# Side-chain substitutions at the interface of a minibinder and a DNA ligase BRCT domain

Target, the BRCT domain of DNA ligase from Fervidobacterium nodosum: TTSNILDGLTFCVTGTLENFSREEIKRFIESLGGHFTDNLTKKTDYLLVGTNPGSKLEKAKKFGVKVLNEQEFLEMLEKKGVELKESWKK

Starting binder, a 76-residue minibinder: SLAREAATMVRIAKRLARIFKRRGSDPRRAAQVFRSMARNFARMVARRPRLSRAERQLAINVLREFRRIIREYRRN

Co-folded model of the target and the binder:
Amino acid sequence: TTSNILDGLTFCVTGTLENFSREEIKRFIESLGGHFTDNLTKKTDYLLVGTNPGSKLEKAKKFGVKVLNEQEFLEMLEKKGVELKESWKK
Amino acid sequence: SLAREAATMVRIAKRLARIFKRRGSDPRRAAQVFRSMARNFARMVARRPRLSRAERQLAINVLREFRRIIREYRRN
Repeated sequence: TTSNILDGLTFCVTGTLENFSREEIKRFIESLGGHFTDNLTKKTDYLLVGTNPGSKLEKAKKFGVKVLNEQEFLEMLEKKGVELKESWKK
Repeated sequence: SLAREAATMVRIAKRLARIFKRRGSDPRRAAQVFRSMARNFARMVARRPRLSRAERQLAINVLREFRRIIREYRRN
């Protein structure tokens, strides 16, 4: 049973985010139950893309890994938060 | 350490509150993100077999801070 917004999801990051340093986004993802990885693989769920992304963006396309910009990531959190609340009713 | 993790979580939560306000985010949806962060922190604390008195008080303070952020955000 999923008990936190990002439980079971693995993220990789490339480029520069507007609102988070690399260390901050790592800790933020982990605080929501997600996993952060430095190495993009076929099992990575999302690549979070900032400005001036490197080779990881092309690798994500090759592996079929879903790509999110920072705005889309924030929107995803809002949607998952609503879903989690509904599943956690007691 | 718990102190370092706690400080980082509160700082991120406060920054996120400013971001969600700037985006015009729905207060109820945004508040759920903060609840999830608080829940994860509480679970991390509960998994620790031994907490010093200082660590226990810190955990209480962190959870209180999250409740304050959630309350302030929802009232807008």

In the starting model, two binder helices lay across a largely helical target surface. The first helix faced target Asn19, Phe20, Glu24, Arg27 and Phe28, while its far end and the following loop reached target Gln71, Leu74 and Glu78. The second helix covered target Ile5, Leu32 and Leu77 and approached both ends of the target chain.

All structures and binding outcomes described here were computational predictions, not measurements. Each candidate was made from, and compared with, the best design up to that point, termed the baseline.

## The second helix against target Ser31, Ile5 and Leu77

Asn40Arg replaced a binder residue that rested against target Ser31. After this substitution, the binder was predicted to hold the target more loosely than the baseline did, and Asn40 was kept. The candidate could not be placed reliably on the target, leaving its contacts unknown. A long, charged arginine may have been hard to accommodate where a compact amide had fitted.

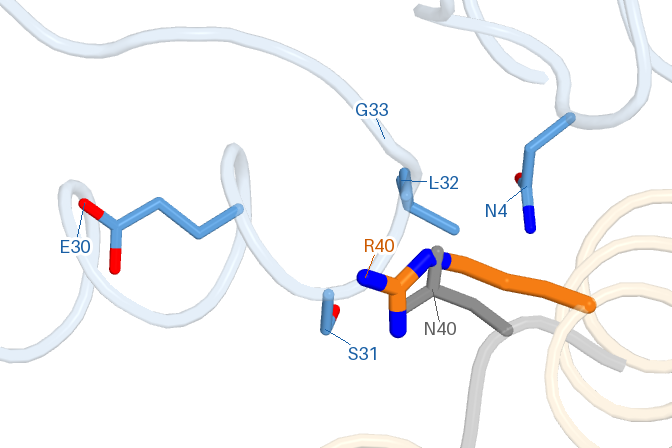
Binder Asn40Arg near target Asn4, Ser31 and Leu32, with the old side chain in gray, the new one in orange and target residues in blue. Throughout, dashed lines are the polar contacts of just the one model drawn; the text counts only contacts that most of the models share.

Val33Ser altered a binder side chain lying against target Ile5 and Leu77. This candidate's predicted binding fell far short of the baseline's, so the valine stayed. No dependable bound arrangement emerged. Serine is smaller and more polar than valine, and probably covered these hydrophobic target residues poorly.

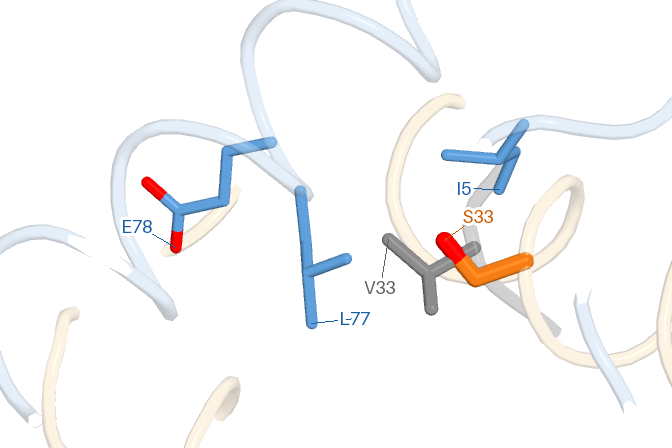
Binder Val33Ser beside target Ile5, Leu77 and Glu78.

## The first helix around target Glu24

Arg11His exchanged a binder arginine that formed a salt bridge with target Glu24. The candidate was predicted to engage the target about as strongly as the baseline, and was not adopted. His11 only grazed Glu24, while binder Arg39 gained a hydrogen bond to the backbone of target Ser3. Either the salt bridge contributed little, as is common for exposed ion pairs, or the new bond offset its loss.

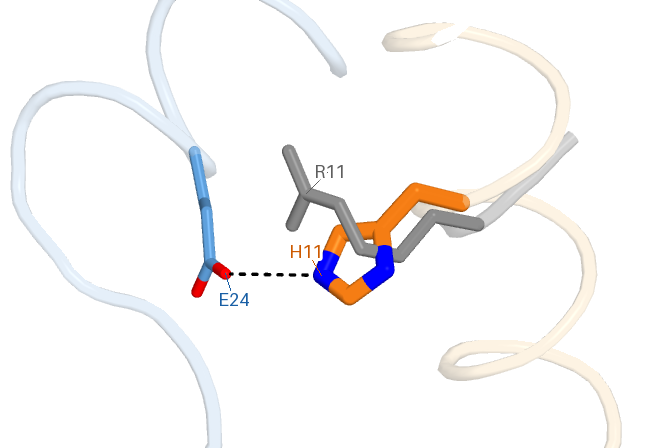
Binder Arg11His beside target Glu24.

Met9Gln+Arg11Asp changed both the binder methionine touching target Ser31 and the arginine paired with target Glu24. The computed affinity roughly equaled that of the baseline, which was retained. Gln9 made marginal contact with target Arg27 and Ser31, Asp11 had no persistent partner, and binder Val33 gained contact with target Leu32. Tolerance of a charge reversal again suggested that the salt bridge from position 11 was dispensable.

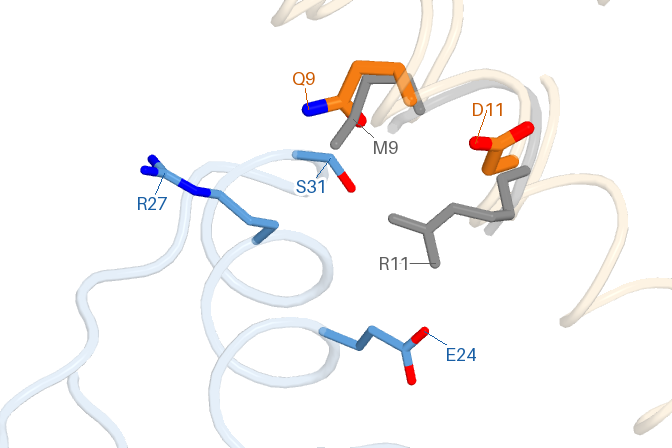
Binder Met9Gln+Arg11Asp with target Glu24, Arg27 and Ser31.

Arg15Lys modified the binder's other salt bridge to target Glu24, one helical turn further along. With this substitution the modelled interaction was reinforced, and the candidate became the baseline. Lys15 preserved the salt bridge, lay against target Phe20 and formed a hydrogen bond to the backbone of target Asn19. Its compact ammonium group may have suited the space between these residues better than arginine's broad guanidinium group.

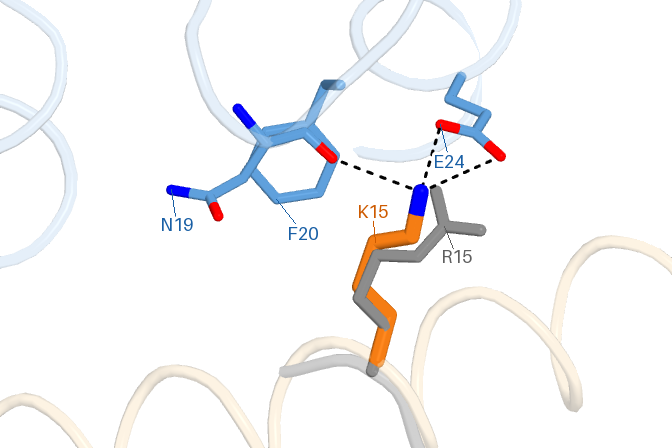
Binder Arg15Lys among target Asn19, Phe20 and Glu24.

Met9Gln+Lys15His combined a change at the binder's contact with target Ser31 and one at the lysine spanning target Asn19, Phe20 and Glu24. After these substitutions, the binder was predicted to hold the target far more loosely than the baseline did, and neither was kept. His15 maintained the Asn19 and Phe20 contacts but lacked the salt bridge, and Gln9 scarcely reached Ser31. Contacts between binder Ile12 and target Glu24, and between binder Asn40 and target Ser31, also disappeared. Histidine is mostly neutral at physiological pH, making the lost charge a plausible cause, although the two substitutions were not separated.

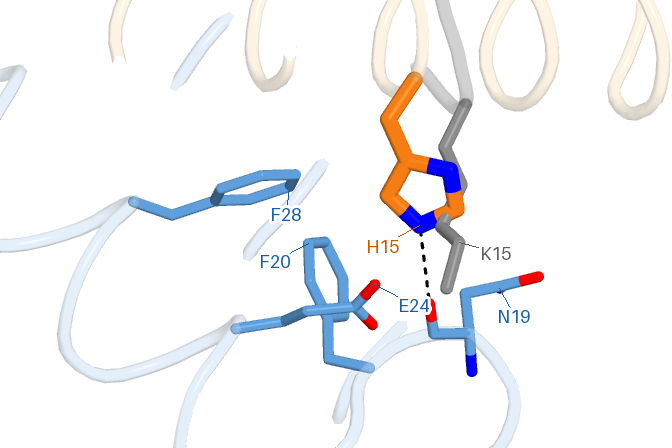
Binder Lys15His with target Asn19, Phe20, Glu24 and Phe28.

## The second helix and the target's N-terminal segment

Val33Glu+Arg39Met replaced the binder valine seated on target Ile5 and Leu77, together with an arginine that only brushed target Thr2 and Asn4 in this baseline. In predicted binding, the candidate underperformed the baseline by a wide margin and was discarded. Its placement was too uncertain for contacts to be assigned. Burying a carboxylate against hydrophobic residues near target Glu78 would probably be costly, in keeping with the serine result, but a contribution from Met39 could not be excluded.

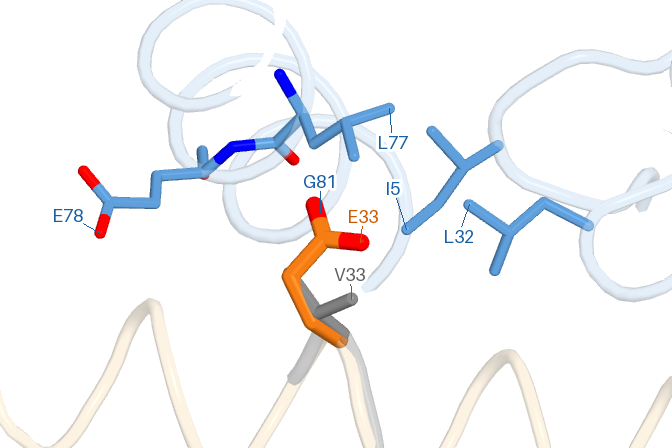
Binder Val33Glu, with the candidate superimposed on the earlier design's pose, near target Ile5, Leu32, Leu77 and Glu78.

Arg39His changed only the binder arginine at the fringe of target Thr2 and Asn4. In the prediction, this candidate engaged the target about as strongly as the baseline did, and Arg39 remained. His39 settled against target Ser3. Trading one light contact with the terminal loop for another apparently mattered little.

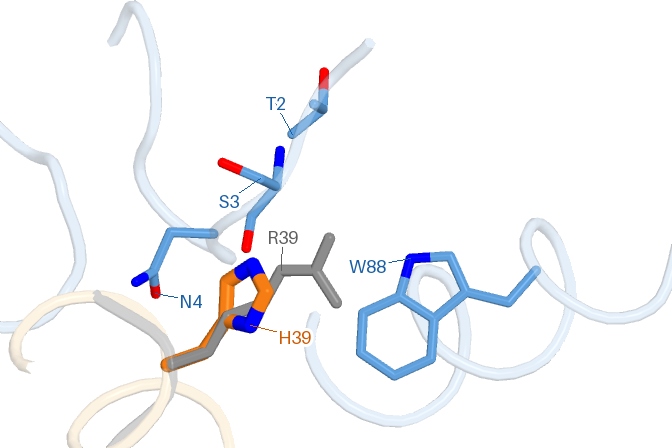
Binder Arg39His near target Thr2, Ser3, Asn4 and Trp88.

Ser36Val replaced a binder serine that touched target Ile5 and formed a hydrogen bond to its backbone. The predicted affinity exceeded that of the baseline, and Val36 was carried forward alongside Lys15. The valine gave up the hydrogen bond but contacted both Ile5 and Leu32 of the target. Extra nonpolar burial, one turn from binder Val33, probably outweighed the lost polar interaction.

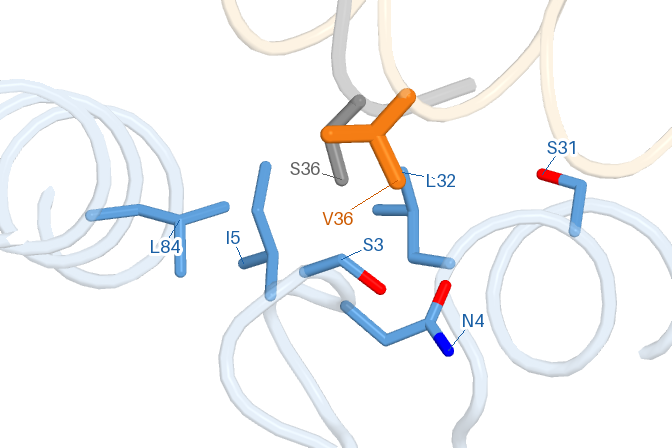
Binder Ser36Val with target Asn4, Ile5, Leu32 and neighboring residues.

## The first helix around target Phe20

Leu16Gln changed a binder leucine that lay against the rings of target Phe20 and Phe28. Owing to this substitution, the modelled interaction was severely undermined, and the leucine was retained. Gln16 contacted only Phe28. Elsewhere, binder Arg22 gained a hydrogen bond to target Asn19, binder Val33 reached target Phe28, and binder Arg35 came near the similarly charged target Lys85. The likeliest explanation was that a polar amide paid a desolvation cost in this aromatic patch while covering less of it.

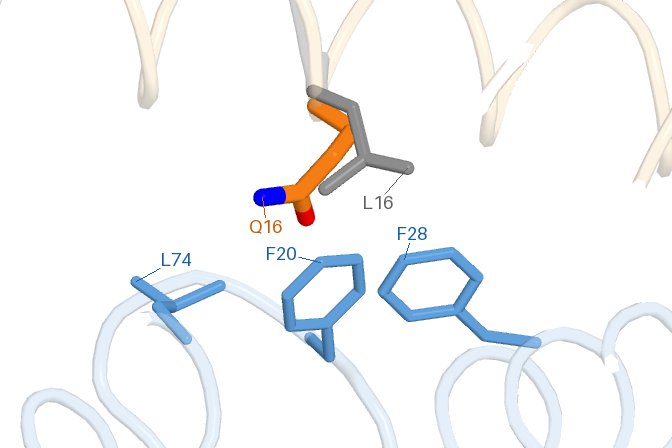
Binder Leu16Gln among target Phe20, Phe28 and Leu74.

Lys15Arg restored the original binder residue in the presence of Val36. In this baseline, the lysine bonded to the backbone of target Asn19 and paired with target Glu24. After the reversion, the binder was expected to hold the target more loosely, so Lys15 stayed. Arg15 made both polar interactions and also leaned on Asn19, while binder Ile12 lost contact with target Arg27. The contacts at position 15 did not themselves explain the difference, though the bulkier arginine may have disturbed neighboring packing.

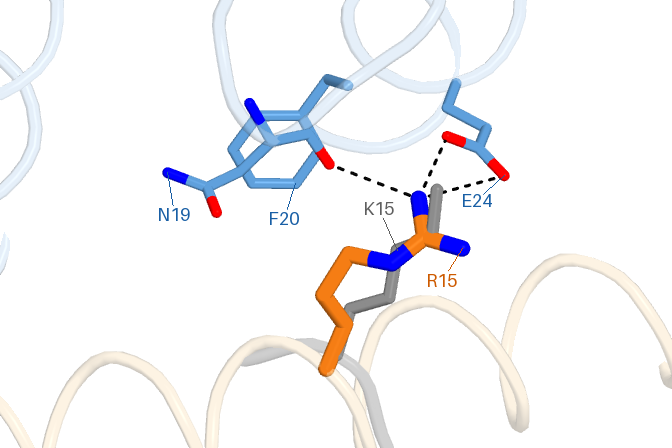
Binder Lys15Arg beside target Asn19, Phe20 and Glu24.

Lys15Leu put an aliphatic side chain in place of the same binder lysine linking target Asn19 and Glu24. The candidate's computed binding greatly underperformed the baseline's, and it was set aside. Leu15 rested on target Phe20 but formed neither polar interaction, and binder Val33 and Val36 both lost contact with target Leu32. New salt bridges from binder Arg23 and Arg29 to target Glu75, and a hydrogen bond from binder Arg22 to target Asn19, evidently did not compensate. Together with the histidine candidate, this suggested that position 15 needed a positive charge.

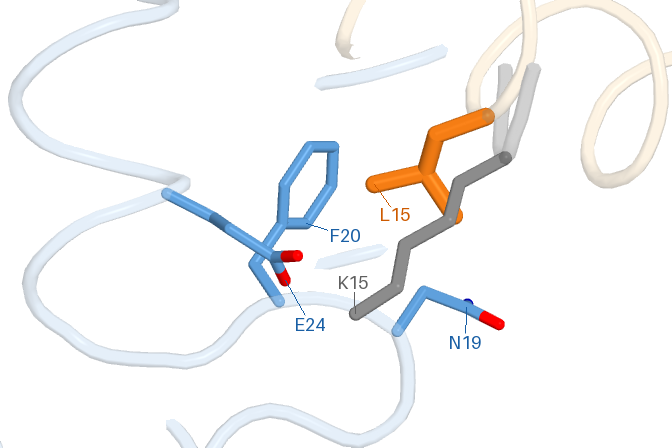
Binder Lys15Leu beside target Asn19, Phe20 and Glu24.

## Positions along both helices

Arg29Ala+Val33Ile altered two residues of the binder's second helix: Arg29 touched target Val82, and Val33 touched target Ile5, Leu32 and Leu77. The candidate was predicted to engage the target more strongly than the baseline did, and both substitutions were carried forward. Ala29 sat against target Gly81 and Val82, and Ile33 against target Ile5 and Leu77. Binder Ile19, Ser25 and Met37 gained packing contacts with target Leu74, Glu78 and Ser31, respectively, while binder Gln32 lost its contact with target Gly81. A smaller residue at the edge and a larger hydrophobic one further in may have seated the binder better, but neither could be credited alone.

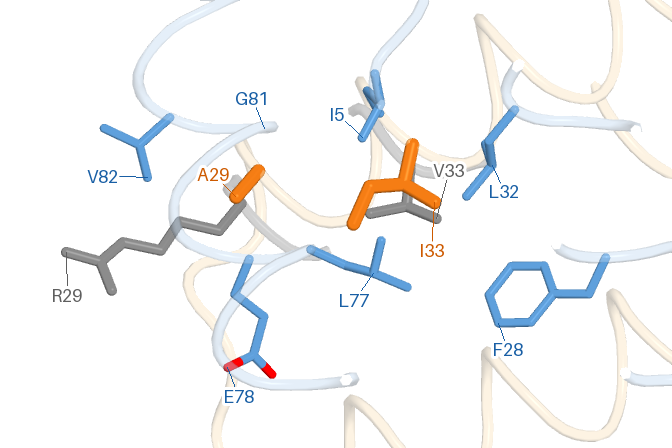
Binder Arg29Ala+Val33Ile with target Ile5, Leu32, Leu77, Gly81 and Val82.

Glu5Leu+Arg22Met changed opposite ends of the binder's first helix, where Glu5 formed a salt bridge with target Arg27 and Arg22 lightly touched target Asn19. The predicted affinity approximately matched that of the baseline, which stood. Leu5 lay against Arg27, and Met22 had no lasting target contact. Nonpolar contact may have replaced the ion pair at position 5, while position 22 had little to lose.

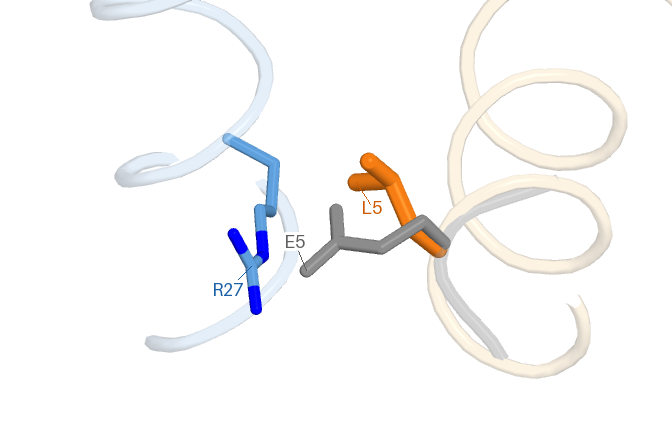
Binder Glu5Leu beside target Arg27.

Thr8Ile exchanged another binder residue resting on target Arg27. The modelled interaction was essentially undisturbed by this substitution, and Thr8 was kept. Ile8 contacted target Glu23 as well as Arg27, but binder Met37 and Arg39 lost their contacts with target Ser31 and Thr2, respectively. Additional hydrophobic bulk probably offered little against this charged stretch of the target.

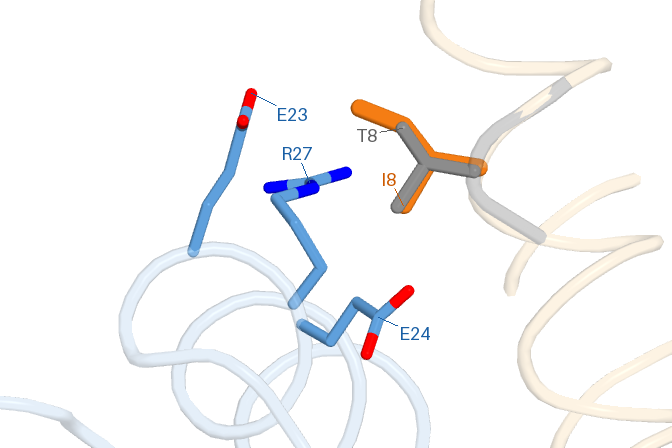
Binder Thr8Ile near target Glu23, Glu24 and Arg27.

Lys14Pro replaced a residue in the middle of the binder's first helix that had no consistent contact with the target. After this substitution, the binder was predicted to hold the target much more loosely than the baseline did, and the candidate was dropped. Pro14 likewise lacked a target partner, yet binder Leu16 lost contact with target Phe20, and binder Arg39 lost both its contact with target Thr2 and its hydrogen bond to target Asn4. Proline cannot donate a backbone hydrogen bond, so it probably distorted the helix presenting Lys15 and Leu16.

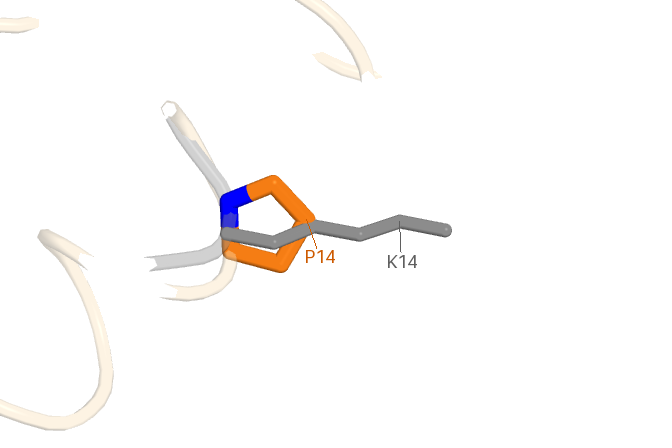
Binder Lys14Pro, with the earlier binder superimposed on the new pose and no target residue near enough to be drawn.

## The complete interface

The best design overall carried Arg15Lys+Arg29Ala+Val33Ile+Ser36Val. Its predicted binding was far better than that of the starting binder, and its interface was modelled with confidence.

Final binder: SLAREAATMVRIAKKLARIFKRRGSDPRAAAQIFRVMARNFARMVARRPRLSRAERQLAINVLREFRRIIREYRRN

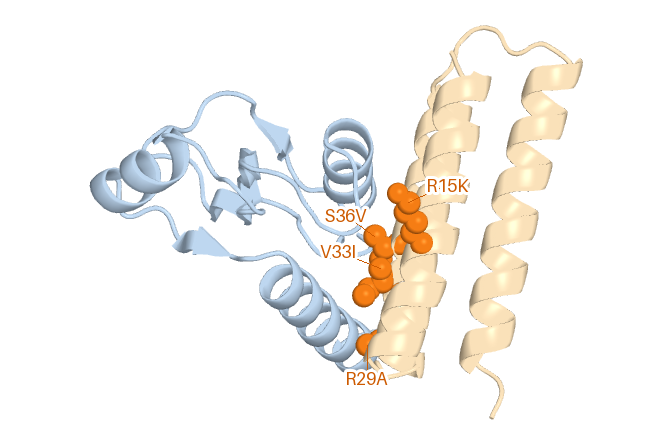
The whole final complex, with the target in pale blue, the binder in pale orange and side chains that differ from the start as orange spheres.

The predictions favored a hydrophobic center built from both binder helices. On the first, Leu16 covered target Phe20 and Phe28. On the second, branched nonpolar residues at positions 33 and 36 covered target Ile5, Leu32 and Leu77, with Ile33 favored in combination with a small Ala29. Binder Ile12, Ile19 and Met37 extended this surface, and binder Arg23 and Ser25 made polar contacts with target Glu78, although none of these was varied.

Among the polar positions, the predictions favored lysine at binder position 15, where it reached both target Glu24 and the backbone of target Asn19. They also preferred asparagine to arginine at position 40, which in the final model formed hydrogen bonds with target Asn4 and the backbone of target Ser31. Binder positions 5, 8, 9, 11, 22 and 39 each accepted at least one substitution, alone or in a pair, with little predicted effect. The changes to avoid, according to the models, were polar or charged side chains at positions 16 and 33, loss of the positive charge at position 15, and proline within the first helix, even at a position making no contact with the target.